Mutations in a minibinder against an Hpt domain-containing protein

The target was an Hpt domain-containing protein from Enterobacterales.

Target sequence: MLPDTDILSSELRDIFRKLDLSQLSAEETFQLANGCEEHIAGLCHGLHFLGKTFVSFADSDVLEFSRESLCQLGHGLKSAATLLPALMELHQITERKIIAEDYLL

Starting binder sequence: SAALYIAFGYYFFGIFLNMKVPKKLLQKILDEQHDEAMSMVDEDDEELREVIKKMYKEYSEKIKKKN

All structures here were computed, and every change in binding reflects how a predictive model rated the variant's interface, with nothing measured.

The first candidate, F8V+M19Y+V21I, was computed to be unfavorable. In the parent, Phe8 on the binder's first helix lay against the target's Leu43, Gly46, Leu47, Gly76 and Ala80. In the loop after that helix, Met19 touched the target's Phe57, Phe65 and Ser69, and Val21 met its Phe57 and Val62. The variant could not be placed reliably on the target, so its contacts were unknown. Valine may have underfilled the first site, or the bulkier loop residues may have crowded the second, but the three effects could not be separated.

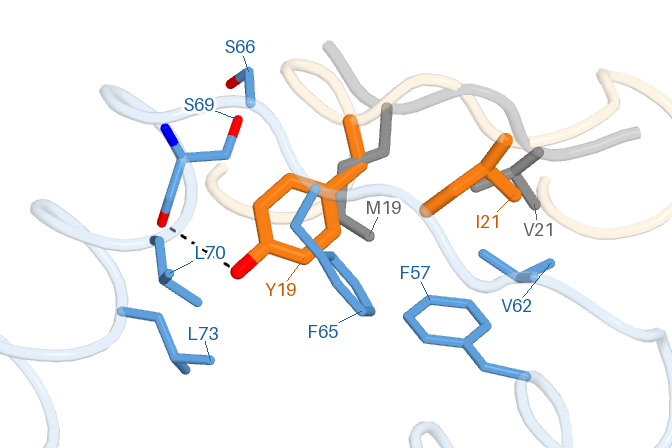
M19Y and V21I near the target's Phe57, Val62, Phe65 and Ser69, with old side chains in gray, new ones in orange and target residues in blue. These views use one predicted model apiece and draw its polar contacts as dashes; the discussion ignores those that don't recur across predictions.

With M40L, the computed binding was essentially unchanged. Met40, on the binder's second helix, rested against the target's His45, and leucine did the same. Either medium-sized nonpolar side chain seemed adequate beside the histidine ring, and the parent kept its methionine.

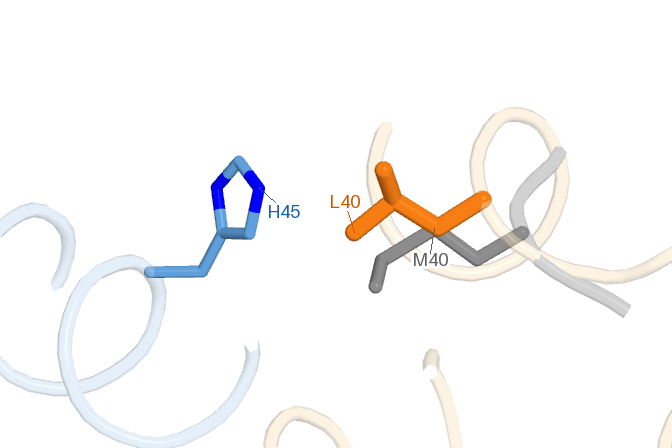
M40L beside the target's His45.

Q33A was also computed to be neutral. Both glutamine and alanine at this second-helix position touched the target's Phe49, so the contact did not need the amide. A hydrogen bond appeared between the binder's Glu36 and the target's His45, but it brought no clear overall gain, and the mutation was not adopted here.

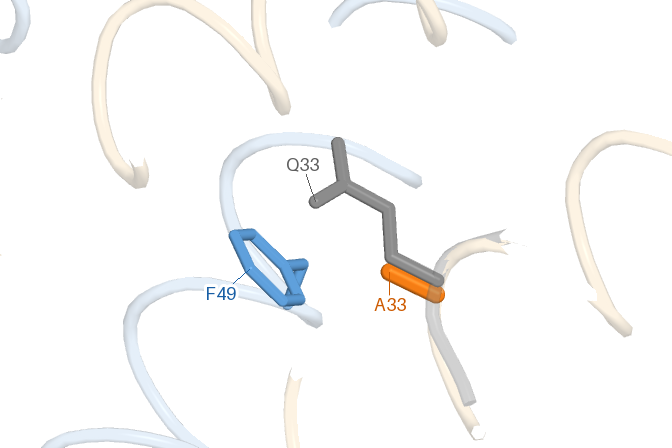
Q33A beside the target's Phe49.

The next candidate, Y11Q, was computed to be unfavorable. The binder's Tyr11 had lain against the target's Gln72 and Gly76 while hydrogen bonding to the Gln72 backbone. With glutamine, the model no longer settled on a dependable binding mode. Glutamine can form hydrogen bonds too, but it is shorter and more flexible, and it probably could not replace a rigid ring that both covered the surface and positioned a hydroxyl.

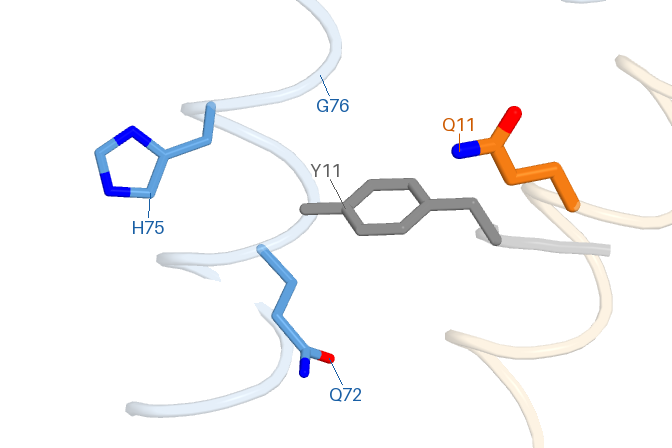
Y11Q with the target's Gln72, His75 and Gly76.

Y56H made no appreciable difference to predicted binding. The position lay on the binder's third helix, where neither tyrosine nor histidine made lasting contact with the target. The parent stayed as it was.

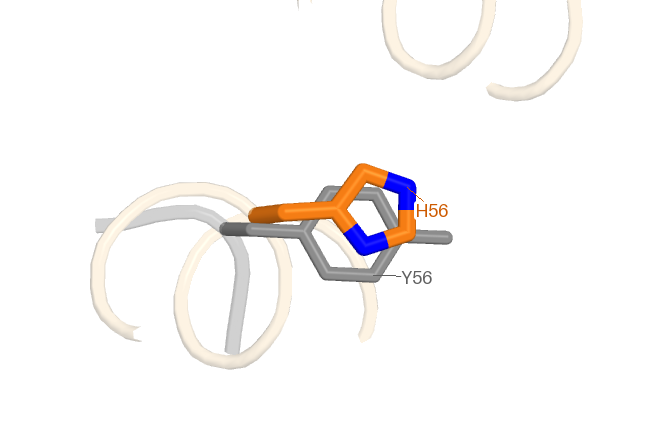
Y56H, with no target residue near enough to be drawn.

For I15L, the change was computed to be unfavorable. Ile15, on the binder's first helix, had fitted against the target's Ser69, Gln72 and Leu73, whereas the position of the leucine variant was uncertain. The two side chains have the same volume and similar hydrophobicity, but isoleucine branches one carbon closer to the backbone. The result therefore suggested a site sensitive to shape.

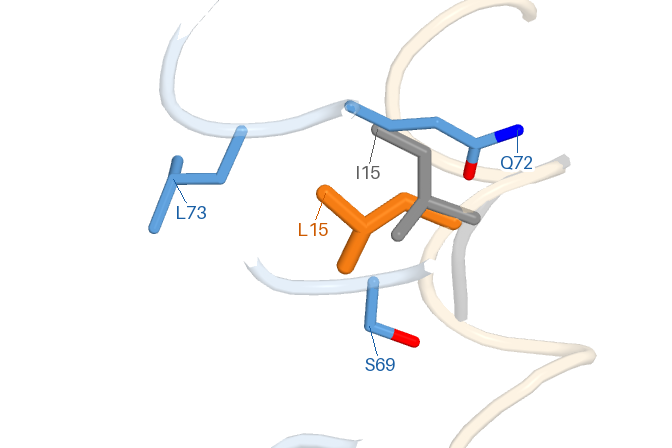
I15L with the target's Ser69, Gln72 and Leu73.

F8Y, too, was computed to be unfavorable, and it left the complex poorly defined. The binder's Phe8 had occupied a nonpolar patch formed by the target's Leu43, Gly46, Leu47, Gly76 and Ala80. Glycine and alanine leave room for a ring to approach a helix closely, but none of these side chains offers a hydrogen-bonding partner. A snug hydrophobic site would explain the poor tolerance of an added hydroxyl, and would also be consistent with the earlier candidate that carried the smaller valine here.

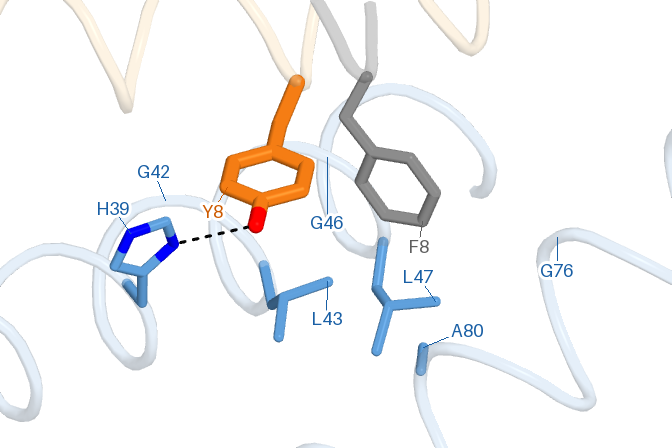
F8Y among the target's Leu43, Gly46, Leu47, Gly76 and Ala80.

The combination F8E+F12L+N18S was computed to be unfavorable and gave no trustworthy arrangement of the two chains. It put a carboxylate in place of the binder's Phe8 and removed the ring of Phe12, which had met the target's Leu50, Leu73 and Gly76. Asn18 had only grazed the target's Ser69. Burying a charge among leucines would be costly, which made F8E a plausible cause, although none of these mutations was tested alone.

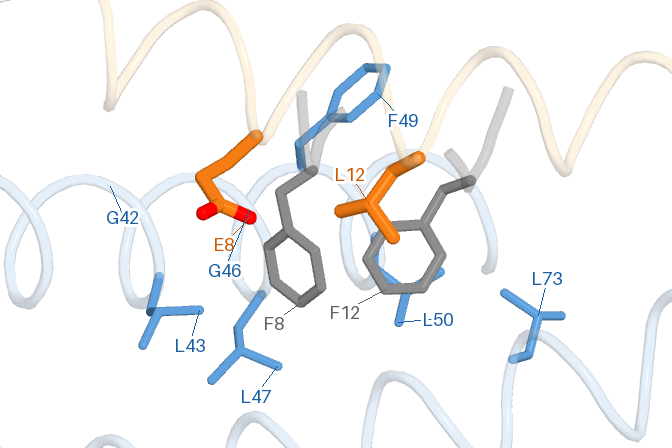
F8E and F12L near the target's Leu43, Gly46, Leu47, Leu50 and Leu73.

S1Q came out about level with the parent in predicted binding. The binder's N-terminal serine had touched the target's Glu38 and formed a backbone-to-backbone hydrogen bond with it. Such a bond does not require a particular side chain, but the variant's placement was too uncertain to show whether it survived. Serine was retained.

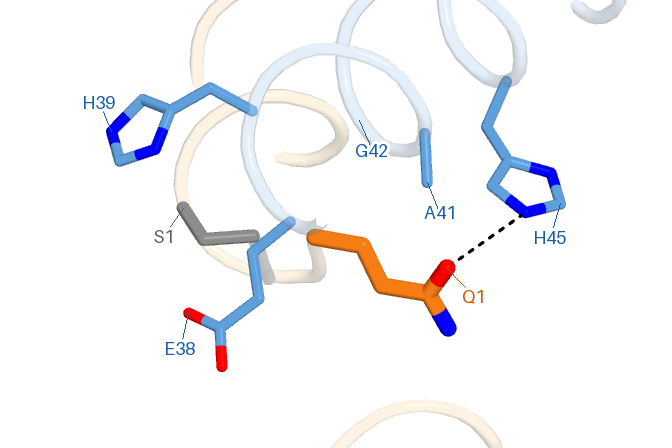
S1Q near the target's Glu38, His39, Ala41 and Gly42.

Introducing F16R was computed to be unfavorable. Phe16, late in the binder's first helix, had nestled among the target's Phe49, Leu50, Thr53 and Phe57. No reliable complex emerged with arginine. The likely difficulty was that a flexible, charged side chain had replaced an aromatic one in a largely hydrophobic site, with no acidic residue among those neighbors to compensate.

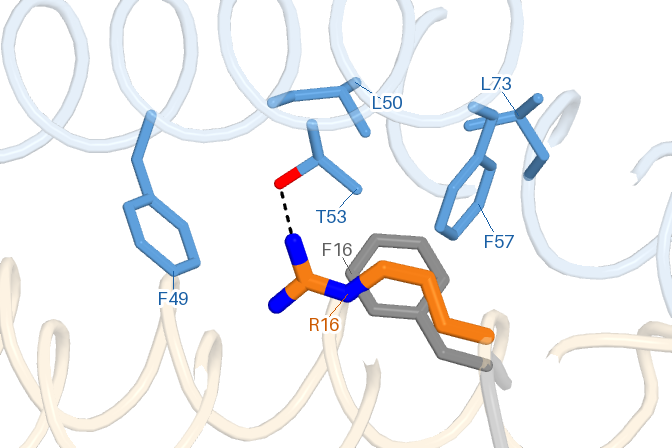
F16R with the target's Phe49, Leu50, Thr53 and Phe57.

L4F+Y5M+F12V was likewise computed to be unfavorable, and its contacts could not be assigned with confidence. On the parent's first helix, Leu4 had touched the target's His39 and Leu43, Tyr5 had covered its Gly42, His45 and Gly46, and Phe12 had reached its Leu50, Leu73 and Gly76. The candidate added bulk at position 4 and removed the rings at 5 and 12. Crowding or lost surface coverage could each have accounted for the result.

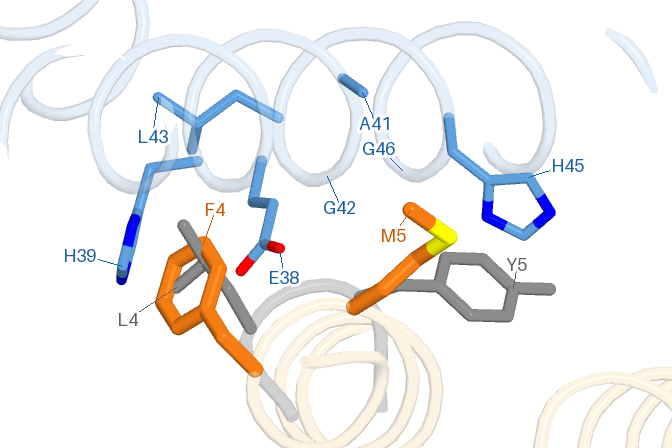
L4F and Y5M near the target's His39, Gly42, Leu43, His45 and Gly46.

The single mutation G9V was computed to be strongly favorable. Gly9, within the binder's first helix, had scarcely reached the target's Phe49, whereas valine made a proper contact with it. The added nonpolar group probably filled a gap beside the ring, and replacing a flexible glycine may also have steadied the helix. Elsewhere, the binder's Ser1 gained a hydrogen bond to the target's His39, while Phe8 lost touch with the target's Gly76 and Ala80, hinting that the helix sat a little differently. This candidate became the parent.

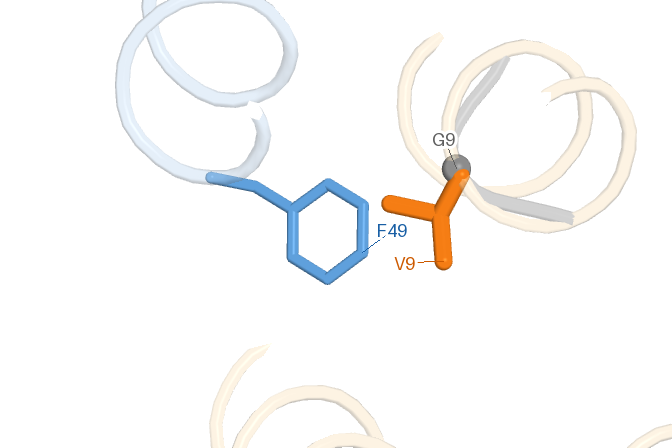
G9V beside the target's Phe49.

On that background, L4A was computed to be neutral. The binder's Leu4 had contacted the target's His39 and Leu43, and alanine kept only Leu43. The binder's Phe8 exchanged the target's Leu43 for Leu50, and Ser1 came to rest against the target's Glu38. A large side chain at position 4 thus seemed dispensable, but removing it offered no clear advantage, and the parent was unchanged.

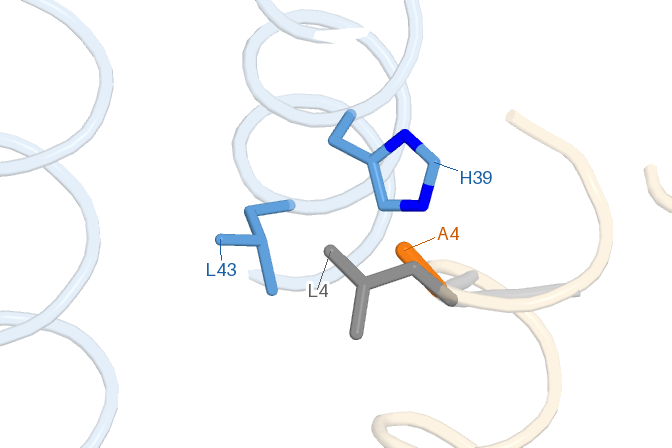
L4A with the target's His39 and Leu43.

Q33A, now made in the presence of Val9, was computed to be favorable. As before, alanine preserved the contact that glutamine had made with the target's Phe49, and this time the binder's Phe8 gained the target's Leu50. Since Val9 also touched Phe49, a small, helix-favoring neighbor may have suited the fuller site better, though the contacts did not establish this. A mutation that had been neutral in the starting design was therefore carried forward alongside G9V.

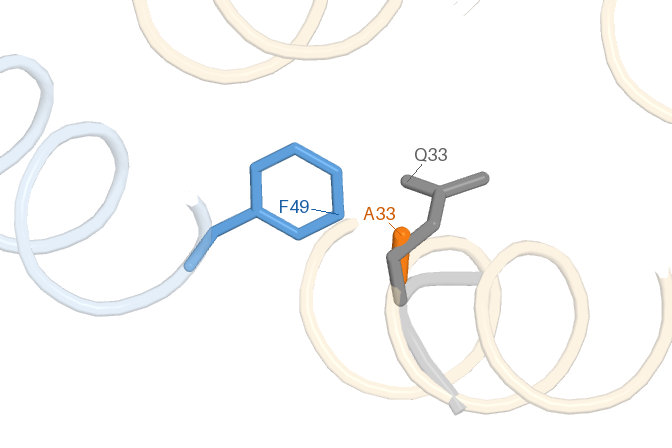
Q33A next to the target's Phe49.

Adding S1P+L4A+N18K was computed to be favorable. At the binder's N-terminus, proline gave up the serine's hydrogen bonds to the target's Glu38 and His39 and instead leaned on Glu38 and Ala41. Ala4 met the target's His39 and Gly42, where leucine had met His39 and Leu43. Lys18 brushed the target's Glu68 and Gln72, whereas asparagine had made no persistent contact in the parent. A compact helix start may have fitted more closely, and lysine may have felt some attraction to the glutamate, although no salt bridge was seen. L4A alone had been neutral on an earlier parent, but the gain could not be assigned to any one mutation. All three were carried forward.

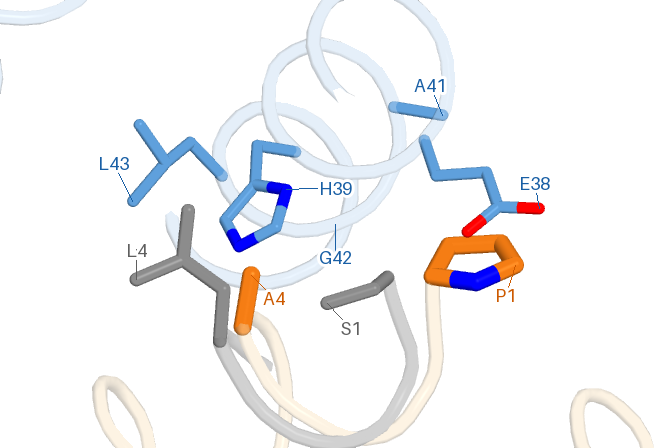
S1P and L4A with the target's Glu38, His39, Ala41, Gly42 and Leu43.

E36K left the computed binding much as it was. In the parent, Glu36 on the binder's second helix hydrogen bonded to the target's His45, while lysine simply lay against that residue. Tolerance of a charge reversal suggested that the bond contributed little, or that the new contact made up for it. Glutamate stayed.

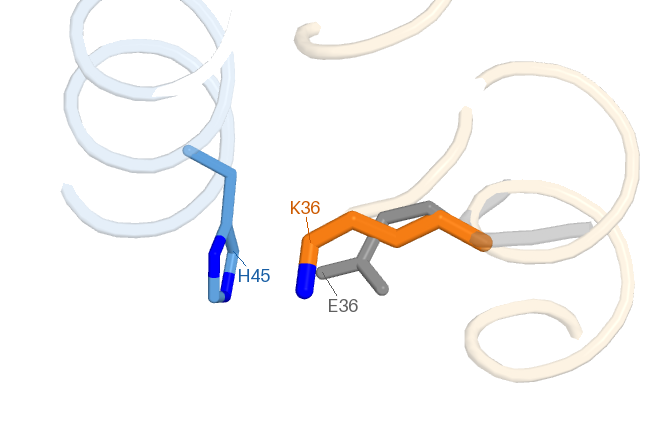
E36K beside the target's His45.

L48M was computed to be neutral as well. Neither leucine nor methionine at this third-helix position engaged the target consistently. The binder's Phe16 picked up a contact with the target's Leu50, without evident benefit, and the mutation was not kept.

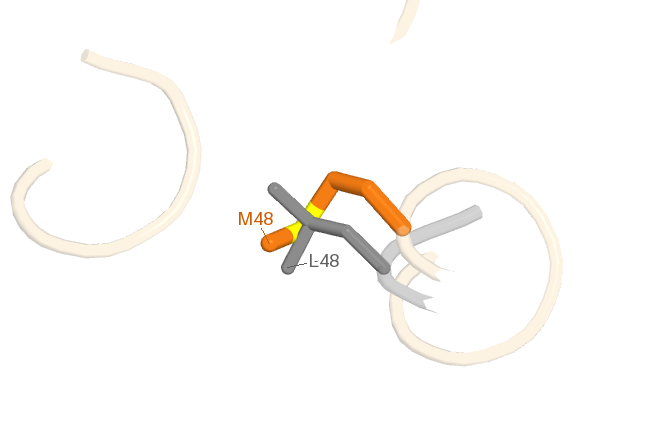
L48M, with no target residue close enough to be shown.

P1S+Y11F+A33Q was computed to be strongly unfavorable. The binder's Ser1 recovered its backbone hydrogen bond and kept the contact with the target's Glu38, but lacked proline's contact with Ala41. Phe11 still covered the target's Gly76 but, having no hydroxyl, lost the hydrogen bond to the Gln72 backbone. Gln33 touched the target's Phe49 as alanine had, and the binder's Phe16 gained the target's Leu50. The candidate reversed a mutation that had helped on its own, undid part of a favorable combination and removed a hydrogen bond. Each could have contributed, and their shares remained unresolved.

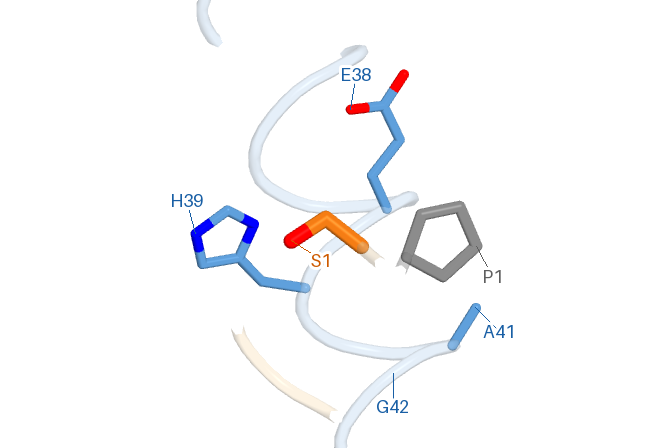
P1S near the target's Glu38, His39, Ala41 and Gly42.

The best design overall was S1P+L4A+G9V+N18K+Q33A, which had a confidently modelled interface and was predicted to bind far better than the starting design.

Final binder sequence: PAAAYIAFVYYFFGIFLKMKVPKKLLQKILDEAHDEAMSMVDEDDEELREVIKKMYKEYSEKIKKKN

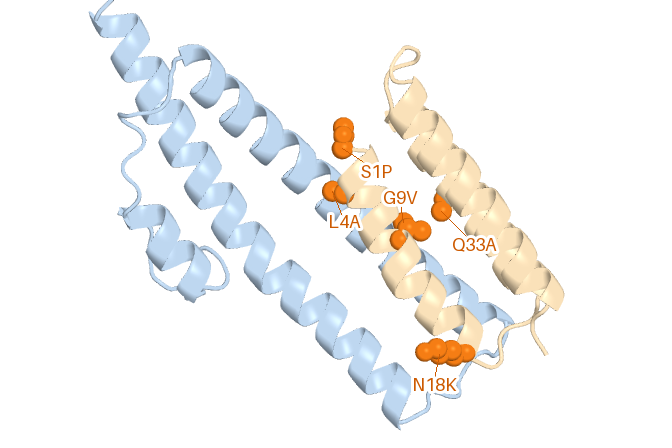
The whole final complex, with the target in pale blue, the binder in pale orange and the side chains that differ from the start as orange spheres.

Taken together, the predictions favored a binder whose first helix laid closely fitted hydrophobic side chains across the target's helices. On the binder, that meant phenylalanine at 8 against the target's Gly46, Leu47 and Leu50, isoleucine at 15 against Ser69, Gln72 and Leu73, and phenylalanine at 16 against Phe49, Thr53 and Phe57. Tyrosine was preferred at 11, where it could cover the target's Gly76 and bond to the Gln72 backbone. The clearest computed gains came around the target's Phe49, from valine at binder position 9 and, once that was present, alanine at 33. Pro1, Ala4 and Lys18 were favored as a group.

The binder's Tyr5, Phe12, Met19 and Val21 also lined the interface and seemed worth keeping, though they were changed only in combinations. Its Lys20 salt bridge to the target's Glu64 and the contacts of Leu25 and Ile29 with the target's Phe57 went untested. Binder positions 36 and 40, beside the target's His45, tolerated the substitutions tried, as did 48 and 56 away from the interface. The predictions argued against glycine at 9, polar or charged groups at 8 and 16, loss of the tyrosine at 11, and even a shift in branching at 15.